The target was the lipoyl-binding domain of glycine cleavage system H protein 2 from Aquifex aeolicus: TVTVGVTDIGQARAGKIINIRIKPPGKYVKKGKPVASLESGKWAGPVPADIEGEVVERNEKLFDKPDLINEDPYGEGWIAKLK

The starting design was a 77-residue minibinder: QTVHVRPFQLRDLNGNLVKAPAIPFGGDEDEDEAIIAAMVAAVVARSGGKLSKKQIRRLRRHLRRQWRDFQAEIAAQ

Modelled complex:
Amino acid sequence: TVTVGVTDIGQARAGKIINIRIKPPGKYVKKGKPVASLESGKWAGPVPADIEGEVVERNEKLFDKPDLINEDPYGEGWIAKLK
Amino acid sequence: QTVHVRPFQLRDLNGNLVKAPAIPFGGDEDEDEAIIAAMVAAVVARSGGKLSKKQIRRLRRHLRRQWRDFQAEIAAQ
């Protein structure tokens, strides 16, 4: 399984994340295609998958606390797991 | 294994950031063209509908190139 998140620079450039959509478990994602969509006050954009695979888990904490992406992008701010 | 990527930043013909629309999660259709179409619509809406058909064609080519280059960058990681 591969865990997908955003880079520290990417979250900093985006600003405070206020909303996220993540493809549900069972959805297949081709390499380079979006696995999620982020929104901040000034910006929104897709988050691509760096690998091809099926979503097996998404971080549902982000639906209530999307700014975990800003606070801990390499830890608790993980977005999706693909196999 | 963990990978980290930067989110795509939609820019209009002048280089200004524009909010990208919600990702179409529609499955089997050509997702790239659906994404590009949604991005064109977002830029046109921000302009207040003041883009000509020629400007919209130029915008679409610009956004398609922007999206393709981003995907190539991600694929090269």
């Amino acid at each position: 399984t591969v865990t997908v998140g955003v880079t520290d620079i990417g979250q900093a450039r985006a600003g405070k994340i206020i909303n996220i959509r993540i493809k549900p478990p069972g959805k297949y994602v081709k390499k380079g295609k979006p696995v999620a969509s982020l929104e901040s006050g000034k910006w929104a954009g897709p988050v691509p998958a760096d690998i091809e695979g099926e979503v097996v888990e998404r971080n549902e904490k982000l639906f209530d606390k999307p700014d975990l992406i800003n606070e801990d992008p390499y830890g608790e701010g993980w977005i999706a797991k693909l196999k | 294994q963990t990978v980290h990527v930067r989110p795509f930043q939609l820019r209009d013909l002048n280089g200004n950031l524009v909010k990208a629309p919600a990702i179409p999660f529609g499955g089997d259709e050509d997702e790239d063209e659906a994404i590009i179409a949604a991005m064109v619509a977002a830029v046109v809406a921000r302009s207040g509908g003041k883009l000509s058909k020629k400007q919209i064609r130029r915008l679409r080519r610009h956004l398609r190139r922007q999206w393709r280059d981003f995907q190539a960058e991600i694929a090269a990681q």

The site had several parts. The binder's first strand paired with the target's backbone at T3, G5 and T7. A long binder loop spread over target W43, A44 and P46 and reached across to R21 and K23, while the binder's helices rested against target K33, P34 and P48. Every structure here was computed, and every statement about binding was inferred from those predictions, with nothing measured. Each trial was compared with the best design up to that point, the parent sequence.

## Trial 1: position 19

With K19->V, predicted binding was weaker. The binder's loop lysine had formed a salt bridge with target E39 and lain against W43 and A44. Valine has neither the charge nor the reach, a plausible explanation, although the variant could not be placed reliably on the target.

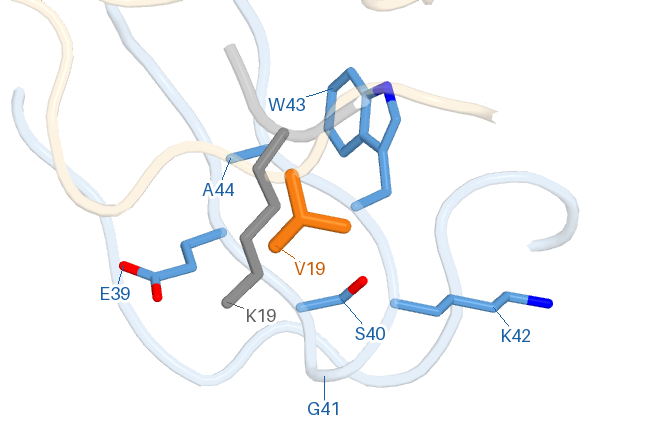
K19->V near target E39, W43 and A44, with the old side chain in gray, the new one in orange and target residues in blue. Only one of the repeated predictions is pictured each time, with dashes for its possible hydrogen bonds; the text goes by what most predictions agree on, which may be fewer bonds.

## Trial 2: positions 5 and 23

V5->A/I23->F was favored by the calculation and became the parent sequence. In the strand, alanine kept the backbone hydrogen bonds to target G5 and T7 but gave up valine's contacts with P48 and D50. In the loop, phenylalanine retained contact with target R21 and S37. Binder Q9 and K19 gained hydrogen bonds to the target's backbone, which may have helped, but neither mutation could be credited alone.

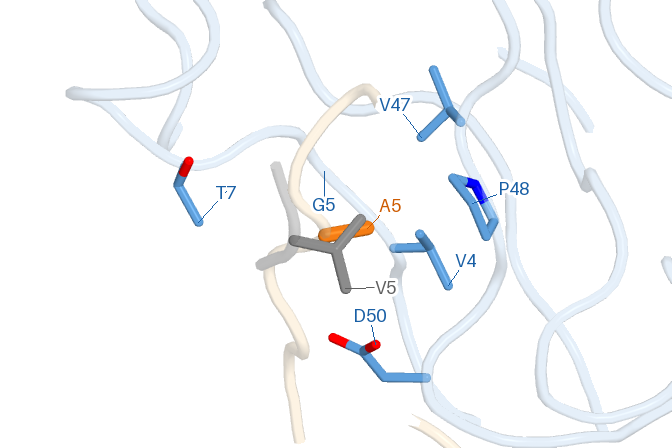
V5->A beside target G5, T7, P48 and D50.

## Trial 3: positions 4 and 25

H4->Y/F25->T sent predicted affinity sharply down. The strand histidine had nestled against target G5, V6, T7 and Y74, and the loop phenylalanine had covered target R21, I22, K23, V35 and A36. Tyrosine may have crowded the first patch, or threonine left the second bare; no trustworthy complex emerged to distinguish these possibilities.

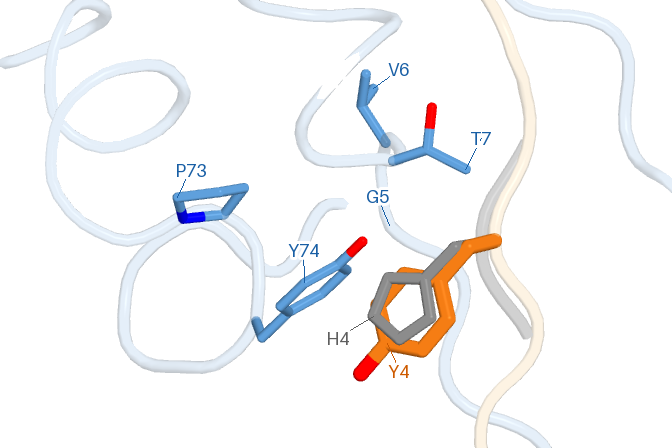
H4->Y beside target G5, V6, T7 and Y74.

## Trial 4: position 20

A20->P, in the long loop, was disfavored by the calculation. Proline pressed against target A44, which alanine had only grazed, but binder F8 lost contact with target P48, and binder G26 lost its hydrogen bond to target K27. Proline restricts the backbone, so a local gain may have come at a cost elsewhere in this version of the loop.

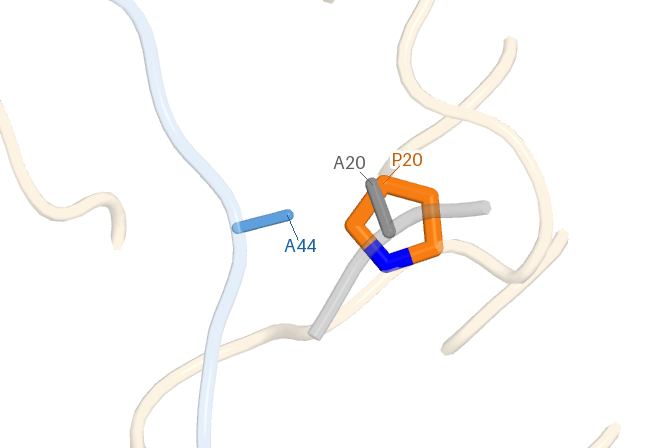
A20->P next to target A44.

## Trial 5: positions 19 and 62

The K19->R/H62->S variant was expected to be a weaker binder. Arginine preserved the salt bridge to target E39, but lost contact with K42 and hydrogen-bonded to the backbone of S40 instead of G41. Binder position 62, in the second helix, had no lasting target contact before or after. Either mutation could have been responsible.

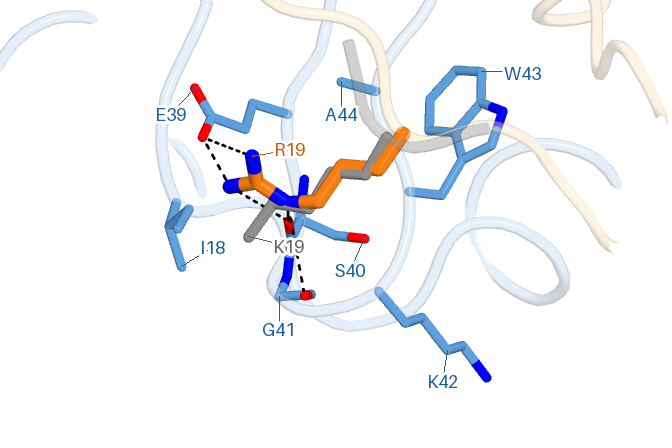
K19->R among target E39, S40, G41, K42 and W43.

## Trial 6: positions 35 and 77

After I35->W/Q77->D, predicted affinity fell. In the first helix, isoleucine had touched target P34, whereas tryptophan lay against P46. At the binder's tail, a glutamine that skimmed target K31 became an aspartate close to target D50. Repulsion between those acids, the bulk of tryptophan, or both may have mattered.

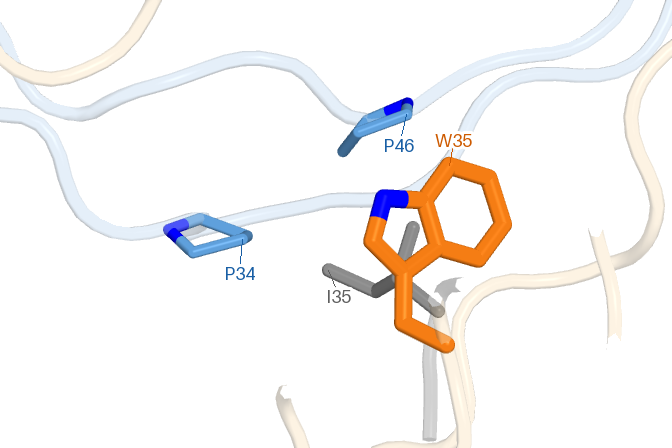
I35->W with target P34 and P46.

## Trial 7: positions 2, 7 and 8

T2->Q/P7->V/F8->S weakened predicted binding. Glutamine loosened the strand's contact with target T3, and valine lost proline's contacts with target V6 and L38. Binder F8 had paired with the backbone of target P46 and touched P48; serine hydrogen-bonded to W43 instead. The start of the loop seemed to fit less closely, though the three effects could not be separated.

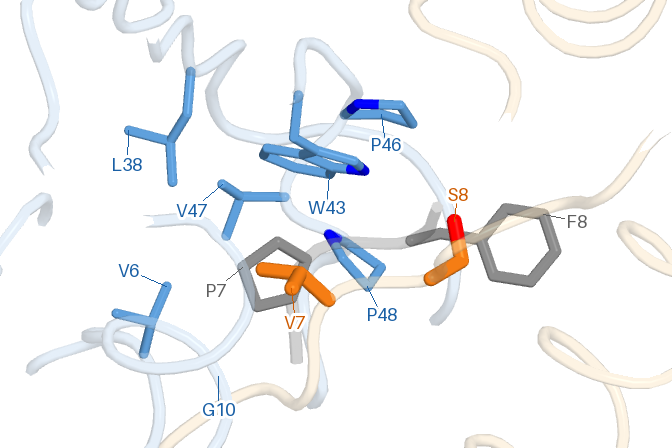
P7->V/F8->S near target V6, L38, W43, P46 and P48.

## Trial 8: position 62

H62->N was strongly disfavored by the calculation. This helix histidine had made no persistent contact with the target, yet the variant had no dependable bound arrangement. The contacts did not explain the result; one possibility is that asparagine, a poor helix former, unsettled the binder's fold.

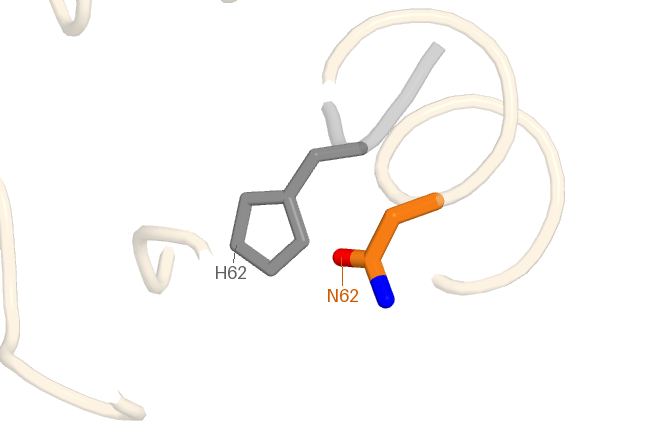
H62->N, with no target residue near enough to draw.

## Trial 9: position 10

With L10->F, predicted affinity rose, and the mutation joined the parent sequence. The loop leucine had only brushed target W43, whereas phenylalanine settled against target P46. Aromatic rings pack well against proline, which probably contributed. Binder F25 also gained contact with target S37, and binder E31 with target P34.

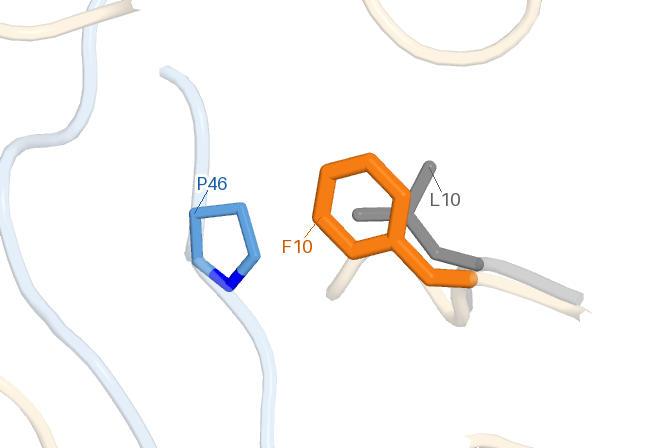
L10->F next to target P46.

## Trial 10: positions 6, 19 and 22

R6->P/K19->P/A22->D made predicted binding far weaker, and the variant's placement was uncertain. Binder R6 had been peripheral, but K19 had lain along target G41, K42 and W43, and binder A22 had contacted target R21 and E39. The added prolines may have distorted the loop, although the aspartate could also have contributed.

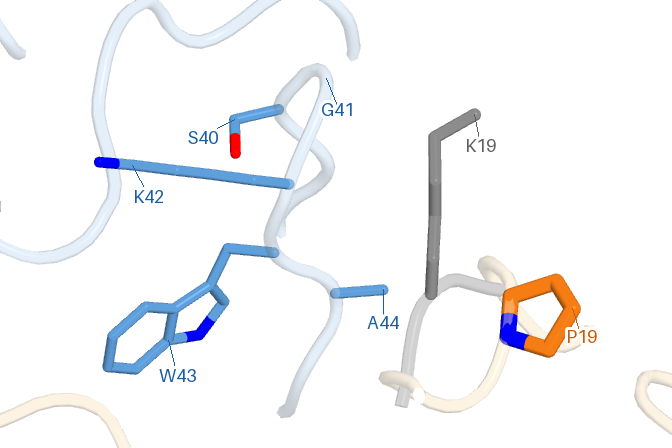
K19->P beside target G41, K42 and W43.

## Trial 11: positions 20 and 35

A20->F/I35->W was expected to give a much weaker binder. Phenylalanine scarcely reached target A44, much like alanine. Tryptophan touched target S37 and P46 as well as P34, while binder F23 lost contact with target G45 and P46. The large ring may have displaced the loop, consistent with trial 6, though I35->W was never tested alone.

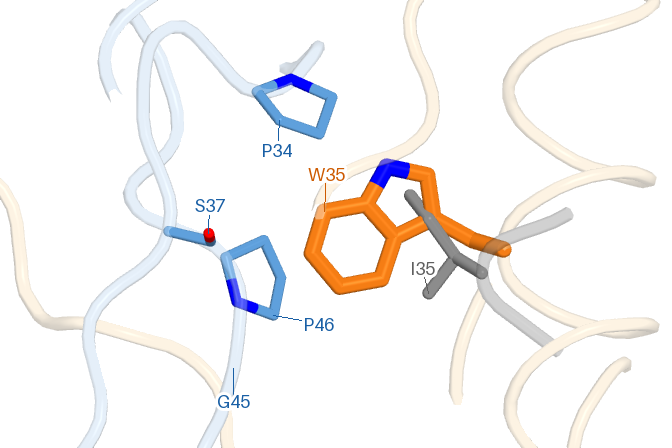
I35->W among target P34, S37, G45 and P46.

## Trial 12: positions 5, 18 and 22

A5->V/V18->F/A22->T left predicted affinity about level, so the parent sequence stayed. Valine regained contact with target D50, and phenylalanine remained at the fringe. Threonine added packing and hydrogen bonds to target N19 and R21, but binder K19 stopped resting against target K42 and W43. Gains and losses may have cancelled.

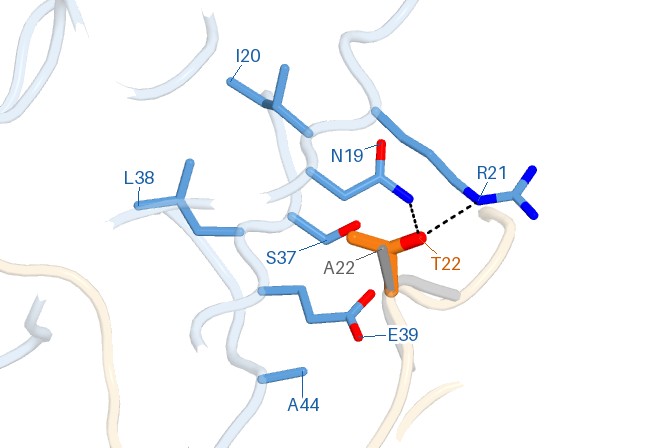
A22->T near target N19, R21, S37 and E39.

## Trial 13: positions 4 and 5

With H4->I/A5->H, predicted affinity fell steeply. Isoleucine lost contact with target G5. The new histidine kept the strand's backbone hydrogen bonds and extended against target V47, P48, A49 and D50. Extra contact need not be favorable: a bulky, polar ring may have fitted poorly there, or the loss of binder H4 may have dominated.

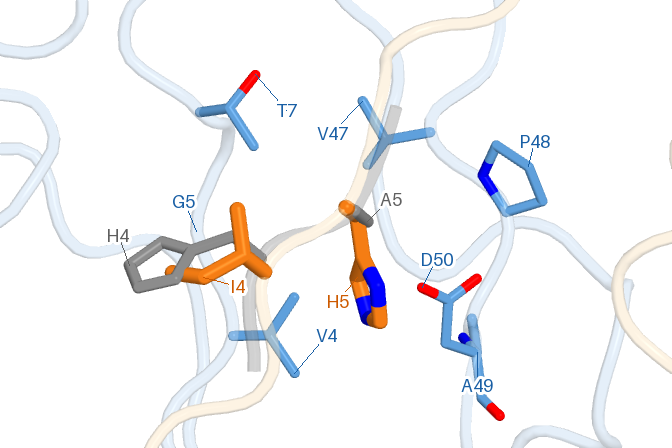
H4->I/A5->H with target G5, T7, V47, P48 and D50.

## Trial 14: position 6

R6->L was disfavored by the calculation. Arginine had lightly touched target T7 and P48, while leucine leaned onto I9 and R13. Binder Q9 lost its hydrogen bond to target R13, and binder W67 its contact with target P48. Each loss also occurred in a neutral trial, so neither clearly explained the outcome.

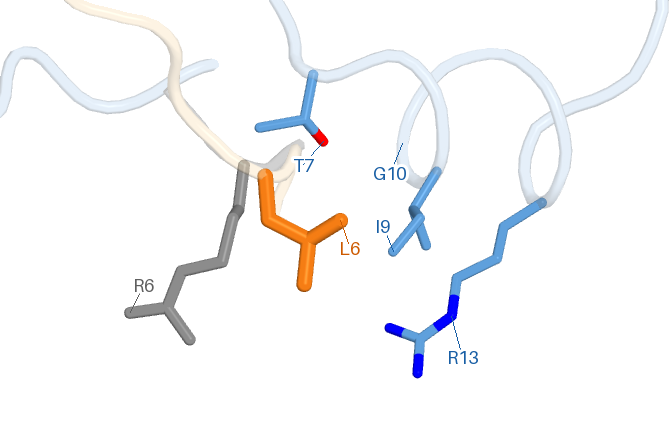
R6->L near target T7, I9 and R13.

## Trial 15: position 21

P21->R made little difference to predicted binding and was not kept. Arginine lay against target E39, which the loop proline had hardly reached, but formed no salt bridge. Binder A22 and P24 gained contacts while Q9 and K19 lost some, suggesting an even trade.

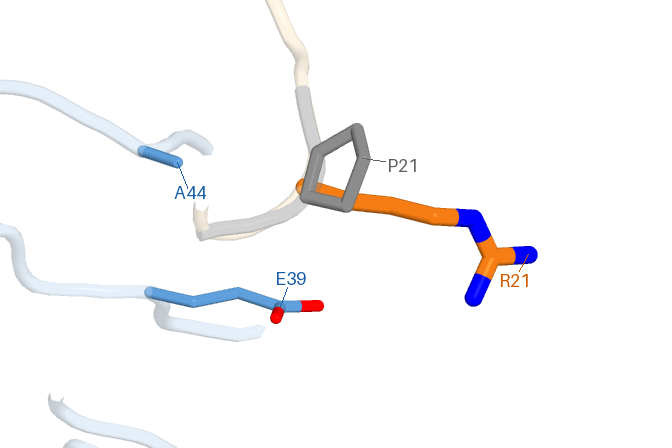
P21->R beside target E39 and A44.

## Trial 16: positions 1, 20 and 23

Q1->N/A20->P/F23->I made predicted binding far stronger and became the parent sequence. Asparagine kept the backbone pairing with target T3. Proline and isoleucine both met target A44, and isoleucine gave up contact with P46 while its backbone hydrogen-bonded to R21. Binder V18 gained a backbone hydrogen bond with target A44, and binder G26 regained one to target K27.

A20->P alone had been disfavored, and F23->I reversed half of a favored pair. Proline may therefore suit this loop only in certain company, such as binder I23 or F10, but no variant isolated the cause.

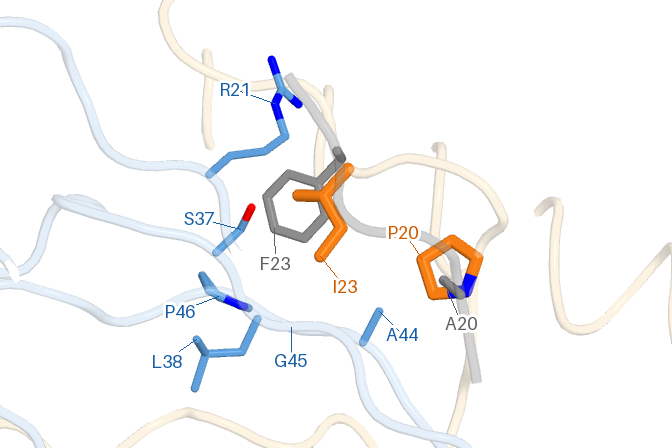
A20->P/F23->I near target R21, S37, A44, G45 and P46.

## What the predictions favored

That last variant was the best overall, with a confidently modelled interface and much stronger predicted binding than the start. It carried Q1->N/V5->A/L10->F/A20->P: NTVHARPFQFRDLNGNLVKPPAIPFGGDEDEDEAIIAAMVAAVVARSGGKLSKKQIRRLRRHLRRQWRDFQAEIAAQ

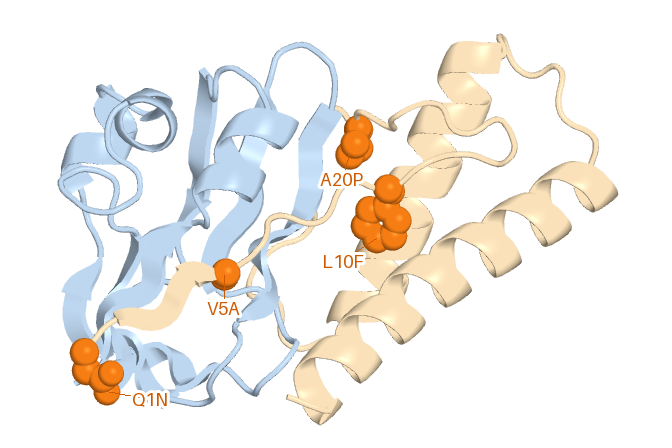
The final complex, with the target in pale blue, the binder in pale orange and side chains that differ from the start as orange spheres.

The predictions favored a binder strand paired with target T3, G5 and T7, with histidine at position 4 and a small residue at 5. In the loop, they favored rings against the target's nonpolar surfaces: binder P7 at target V6, L38 and W43, binder F8 and F10 at target P46, and binder F25 across target R21 to K23. Lysine was preferred at binder position 19, within reach of target E39, and binder P20 together with I23 at target A44. From the helices, binder E31 and D32 met target K23 and K33, while binder W67, F70 and I74 covered target P48, although these were never varied.

The calculation disfavored valine at binder position 19, leucine at 6 and especially asparagine at 62, despite that position's lack of steady target contact. Less certainly, because the mutations came in combinations, it also argued against replacing binder H4, P7, F8 or F25, and against histidine at 5, tryptophan at 35, prolines at 6 and 19, or an acid near target D50.